# Fitting a nanobody to ArsD

How can one binder cover exposed hydrocarbon, satisfy backbone hydrogen bonds and accommodate negative charge? A partly helical site on the arsenical resistance operon repressor ArsD of *Escherichia coli* presents all three. The structures and binding effects described here come from computation, not experiment.

Target: MKMLTVFDPAMCCSTGVCGSDVDQVLVNFSADVQWLKGRGVQIERYNLAHEPMSFVENEKAKAFLEASGAEGLPLLLLDGETVMAGRYPKRAELARWFGIPLEKVGLASTSCCGGKTSCC

Starting nanobody: QVQLVESGGGMVQPGGSLRLSCAASGFTVLNFLMSWVRRAPGKGPEWVSTILPYSSSTNYADSVKGRFTISRDNAKNTLYLQMNSLKPEDTALYYCAAVGLKHGGFHWGQGTQVTVSS

Numbering is sequential along each chain, and residues are the nanobody's unless labelled as the target's. Initially, framework V37, P45, W47 and W108 cover target H50, P52, M53 and V56, while the CDR3 loop meets target V56, L65, A70 and E71. Each design is made from and compared with the parent, the best so far.

## Design 1

Problem: What do L52Y in CDR2 and H103L and F106I in CDR3 do?

Solution: Predicted affinity is about unchanged, and the parent stays. Its F106 rests against target V56 and L65, while L52 and H103 only graze ArsD. The variant cannot be placed reliably, so contacts cannot explain the tie.

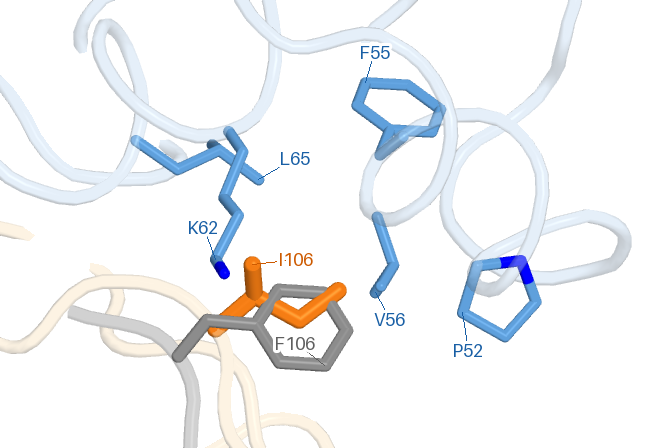
F106I near target P52, F55, V56 and L65, with the old side chain gray, the new orange and target residues blue. The close-ups each come from a single predicted structure, whose polar contacts are dashed; the text follows the consensus of the predictions, so the two can differ.

## Design 2

Problem: How does T28P in CDR1 fare with L101M and H103G in CDR3?

Solution: The modelled interface improves greatly, making this the parent. M101 keeps the backbone hydrogen bonds to target A70 and E71 and adds packing against that alanine. K102 now forms a salt bridge with target E71, G105 gains a backbone bond to target L65, and F106 reaches target P52. Flexible G103 may help the loop settle, while P28 makes no lasting contact, but no substitution is isolated.

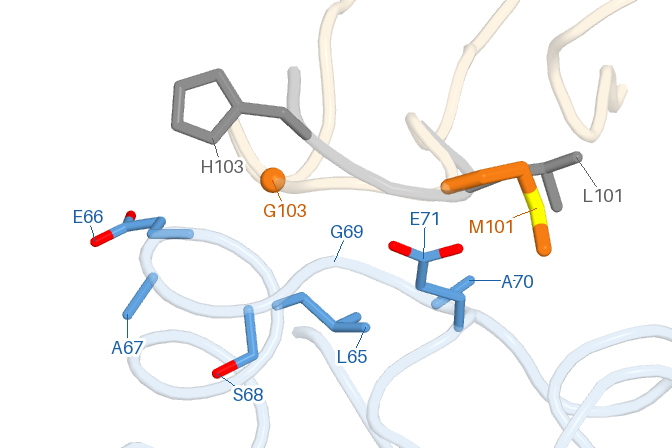
L101M and H103G beside target L65 through E71.

## Design 3

Problem: What follows from F32Y in CDR1 and S56D in CDR2?

Solution: The pair is computed to be roughly neutral and is dropped. Neither position steadily touches ArsD before or after, so the added hydroxyl and charge may simply face water.

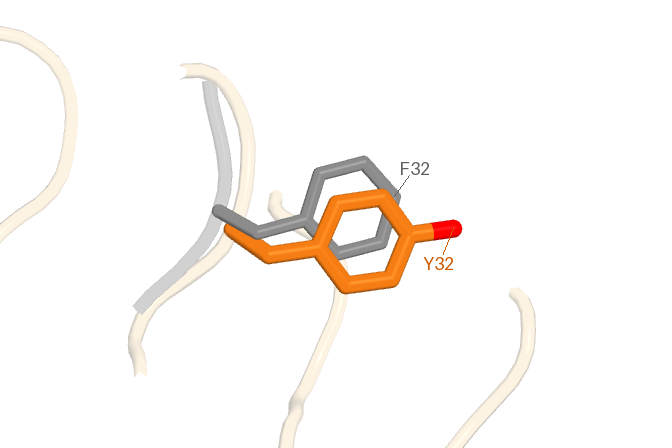
F32Y, with no target residue close enough to draw.

## Design 4

Problem: Do L30I in CDR1 and S57E in CDR2 matter?

Solution: The design roughly ties in silico, so the parent stays. Position 30 remains out of contact. Unlike serine, the longer E57 lies against target C12 and hydrogen-bonds to its backbone. Stripping water from the carboxylate may offset that gain.

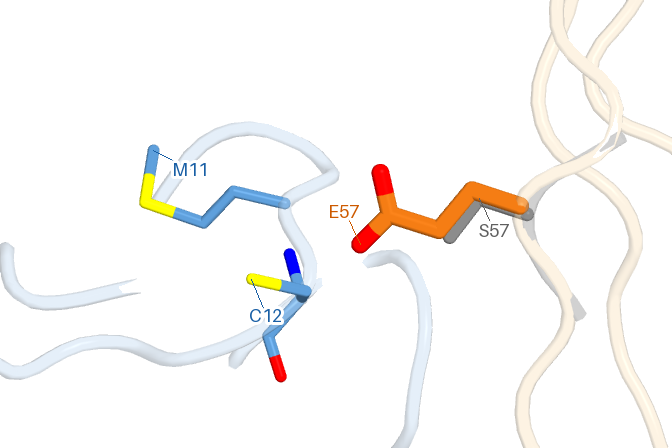
S57E near target M11 and C12.

## Design 5

Problem: How does CDR3 respond to G100P and M101Q?

Solution: Predicted affinity decreases, and neither is kept. Both positions retain their backbone bonds, but Q101 loses packing on target A70, and V99 and G105 lose their hold on target L65. Proline's rigidity, glutamine's polarity or both could be responsible.

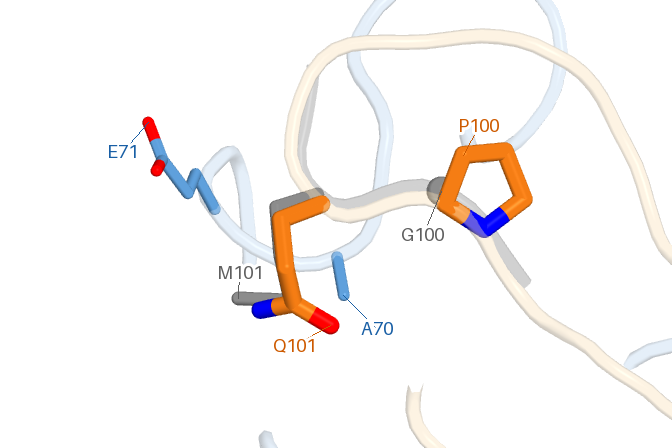
G100P and M101Q beside target A70 and E71.

## Design 6

Problem: What if M101Q accompanies K102R instead?

Solution: The pair is probably unfavorable in the model, and the parent stays. R102 preserves the salt bridge to target E71, whereas Q101 again gives up packing against target A70. That methyl side chain may prefer methionine to a polar amide.

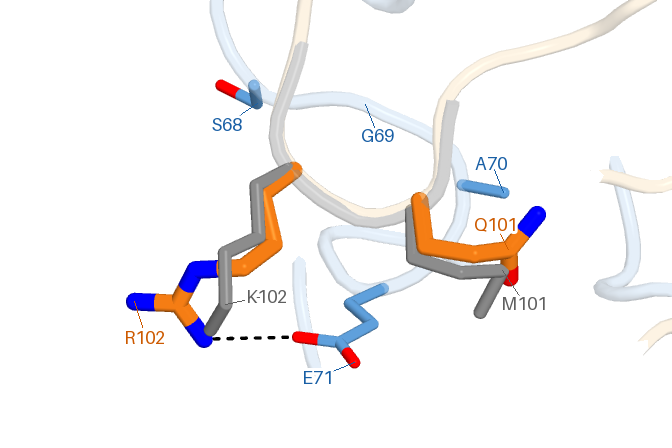
M101Q and K102R near target S68 through E71.

## Design 7

Problem: What happens with K102M, G103Y and G105R in CDR3?

Solution: The modelled interface deteriorates sharply, and all are discarded. In the parent, K102 pairs with target E71, G103 skims the adjoining surface, and G105 bonds to target L65. No reliable pose emerges, so lost charge pairing and crowding are only plausible causes.

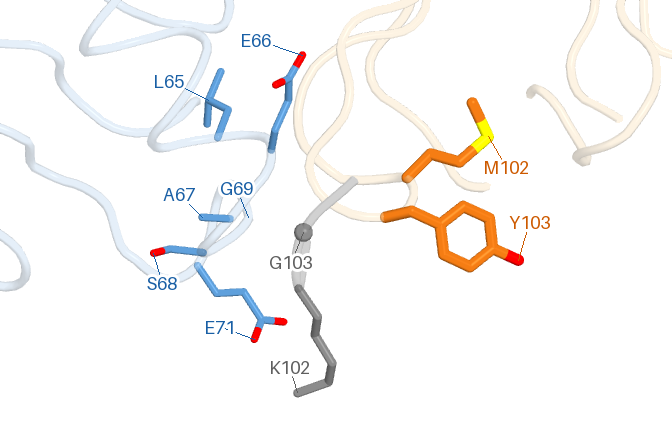
K102M and G103Y near target L65 through G69 and E71.

## Design 8

Problem: What is the effect of T50V in CDR2 with G105Y?

Solution: The design underperforms badly in silico, leaving its placement uncertain and the parent standing. T50 hydrogen-bonds to the backbone of target A49, and valine lacks its hydroxyl. Tyrosine may also disrupt the backbone bond from position 105 to target L65.

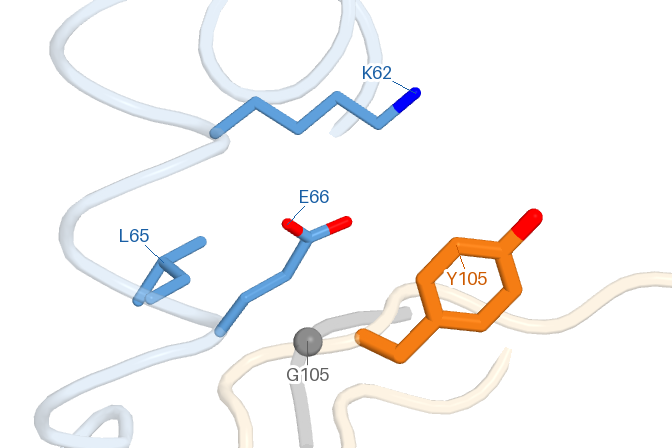
G105Y near target K62, L65 and E66.

## Design 9

Problem: How do G104Y and G105K fare in CDR3?

Solution: Predicted affinity decreases steeply, and both are dropped. The parent's glycines bond to the backbones of target E66 and L65, respectively. Side chains may obstruct this close approach, though the variant offers no trustworthy pose to check.

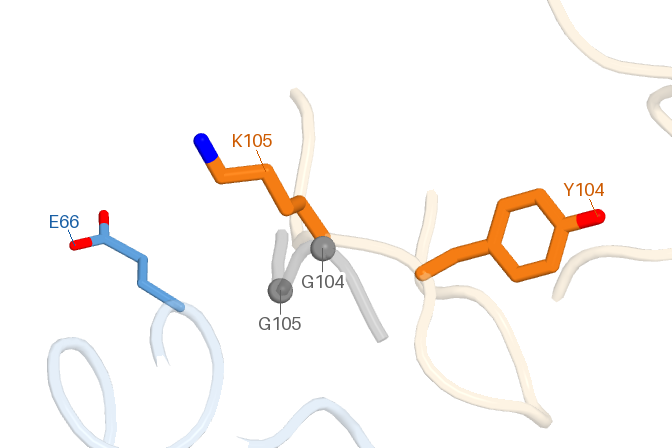
G104Y and G105K near target E66, with the old binder laid onto the new pose.

## Design 10

Problem: What do F32Y and S35V do together in CDR1?

Solution: This design outperforms the parent in silico and replaces it. Y32 makes no steady contact, and V35, like serine, only brushes target P52, so contacts do not explain the gain. Valine might suit the nonpolar proline ring, but it is not tested alone.

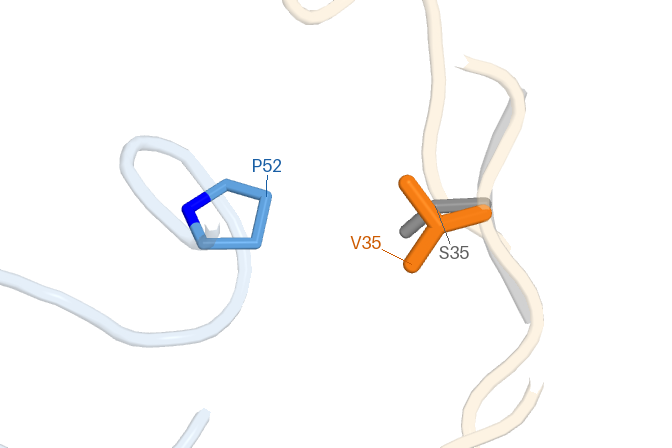
S35V beside target P52.

## Design 11

Problem: What happens when M101L and G103H restore the starting residues?

Solution: The reversal is expected to hurt and is not kept. L101 loses packing against target A70, and L33 leaves target L48, while H103 only skims ArsD, as glycine does. Since P28 remains, this supports a benefit from the M101 and G103 pair.

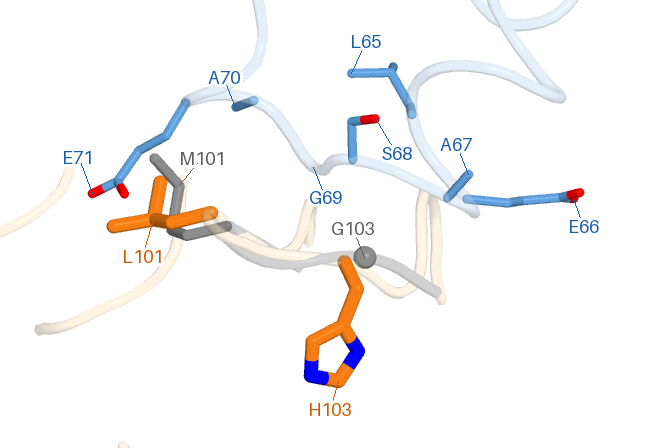
M101L and G103H along target L65 through E71.

## Design 12

Problem: How does N59Y in CDR2 combine with M101D?

Solution: The modelled interface deteriorates, so the parent stays. Y59 trades a hydrogen bond to target H50 for added packing on target C12 and A49. D101 brings negative charge beside target E71, and the K102 salt bridge disappears along with backbone bonds from positions 100, 101 and 104. Repulsion plausibly displaces the loop.

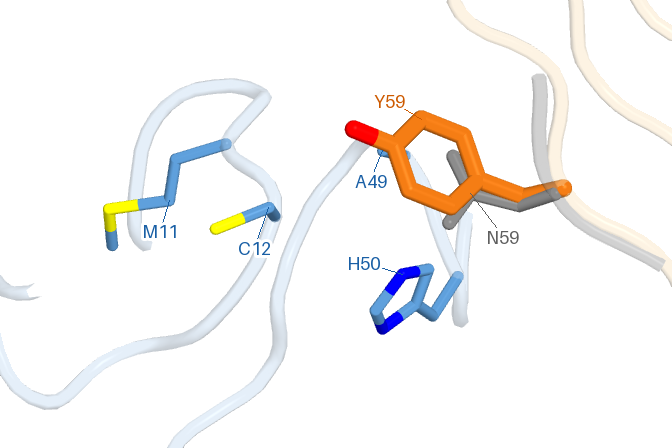
N59Y near target C12, A49 and H50.

## Design 13

Problem: What results from L52W, M101L and K102L?

Solution: The combination is computed to be strongly unfavorable and is dropped. Leucine cannot replace K102's salt bridge to target E71, and tryptophan may be too large where L52 grazes target A10 and A49. Without a dependable pose, the cause stays uncertain.

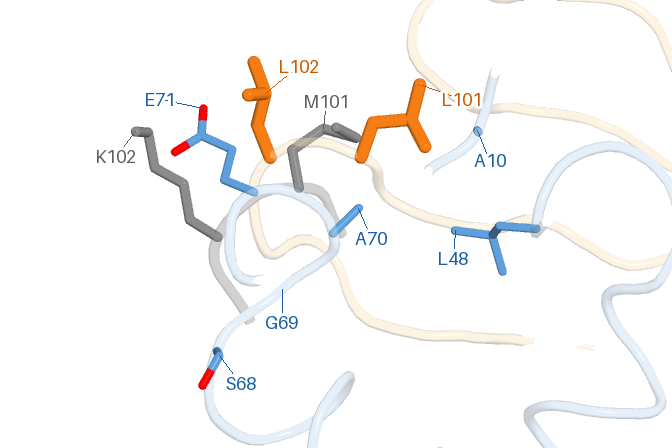
M101L and K102L with target S68 through E71.

## Design 14

Problem: What do L33W in CDR1 and G100W in CDR3 bring?

Solution: They are expected to hurt greatly, and the parent stays. Its L33 nestles against target L48, and G100 bonds to the backbone of target A70. Bulky indole rings may not fit, although the new contacts cannot be established.

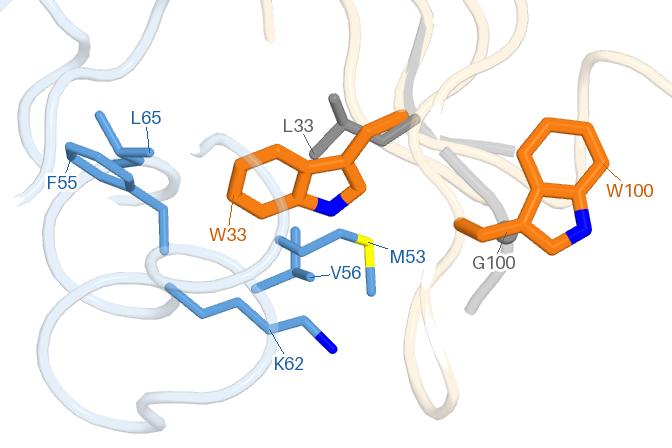
L33W and G100W with target M53, F55, V56 and L65, the old binder laid onto the new pose.

## Design 15

Problem: How do N59K and M101Y fare?

Solution: Predicted affinity decreases, and neither is retained. K59 swaps the hydrogen bond with target H50 for one to the backbone of target C12. Y101 keeps methionine's contacts, but L33 loses target L48. These contacts do not single out either substitution.

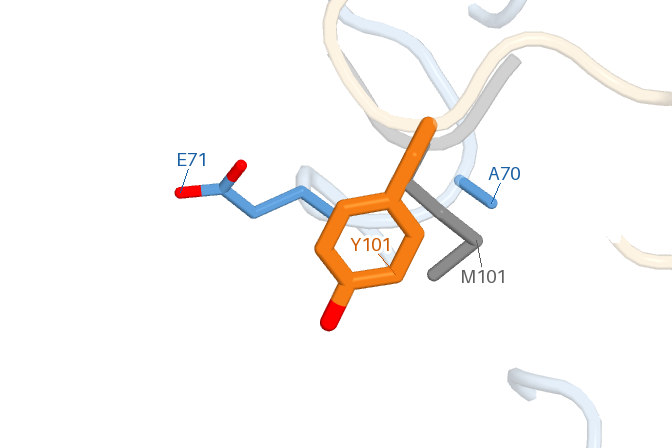
M101Y beside target A70 and E71.

## Design 16

Problem: What happens with S56D and N59L in CDR2?

Solution: The modelled interface improves slightly, and both are kept. D56 remains out of steady contact. L59 gives up target H50 to lie against target A49, and L33 gains target A10. Nonpolar packing may narrowly outweigh the lost hydrogen bond.

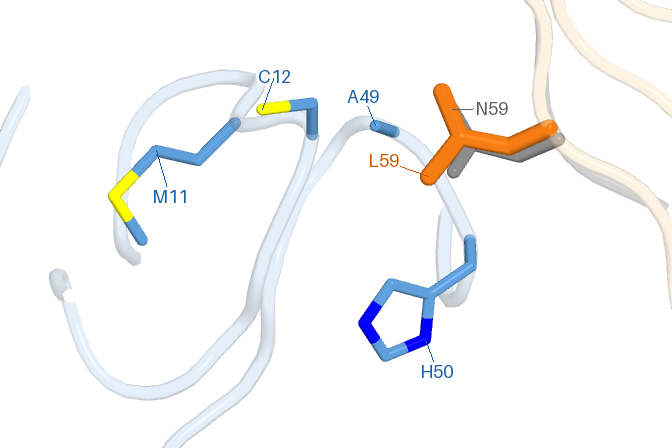
N59L near target C12, A49 and H50.

## What ArsD asks of a binder

Design 16 is the overall best and far outperforms the start in silico. It carries T28P, F32Y, S35V, S56D, N59L, L101M and H103G.

Final nanobody: QVQLVESGGGMVQPGGSLRLSCAASGFPVLNYLMVWVRRAPGKGPEWVSTILPYSDSTLYADSVKGRFTISRDNAKNTLYLQMNSLKPEDTALYYCAAVGMKGGGFHWGQGTQVTVSS

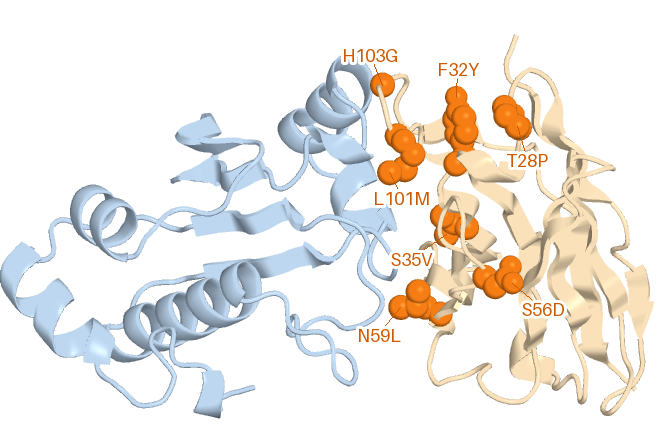
The final complex, with ArsD pale blue, the nanobody pale orange and substituted side chains as orange spheres.

The predictions favor a CDR3 that meets ArsD backbone to backbone, with G100 and M101 at target A70 and E71, and G104 and G105 at target E66 and L65. They favor flexible, nonpolar methionine at 101, a positive side chain at 102 facing target E71, and glycine at 103.

Hydrophobic V37, P45, W47, F106 and W108 cover the patch around target P52 and M53, though the framework residues are never varied. L33 meets target A10 and L48, while T50 offers target A49 a hydrogen bond and L59 offers it a nonpolar surface.

Because the substitutions come in groups, the cautions are inferences: the predictions disfavor negative charge at 101, uncharged residues at 102, and bulky replacements for the CDR3 glycines.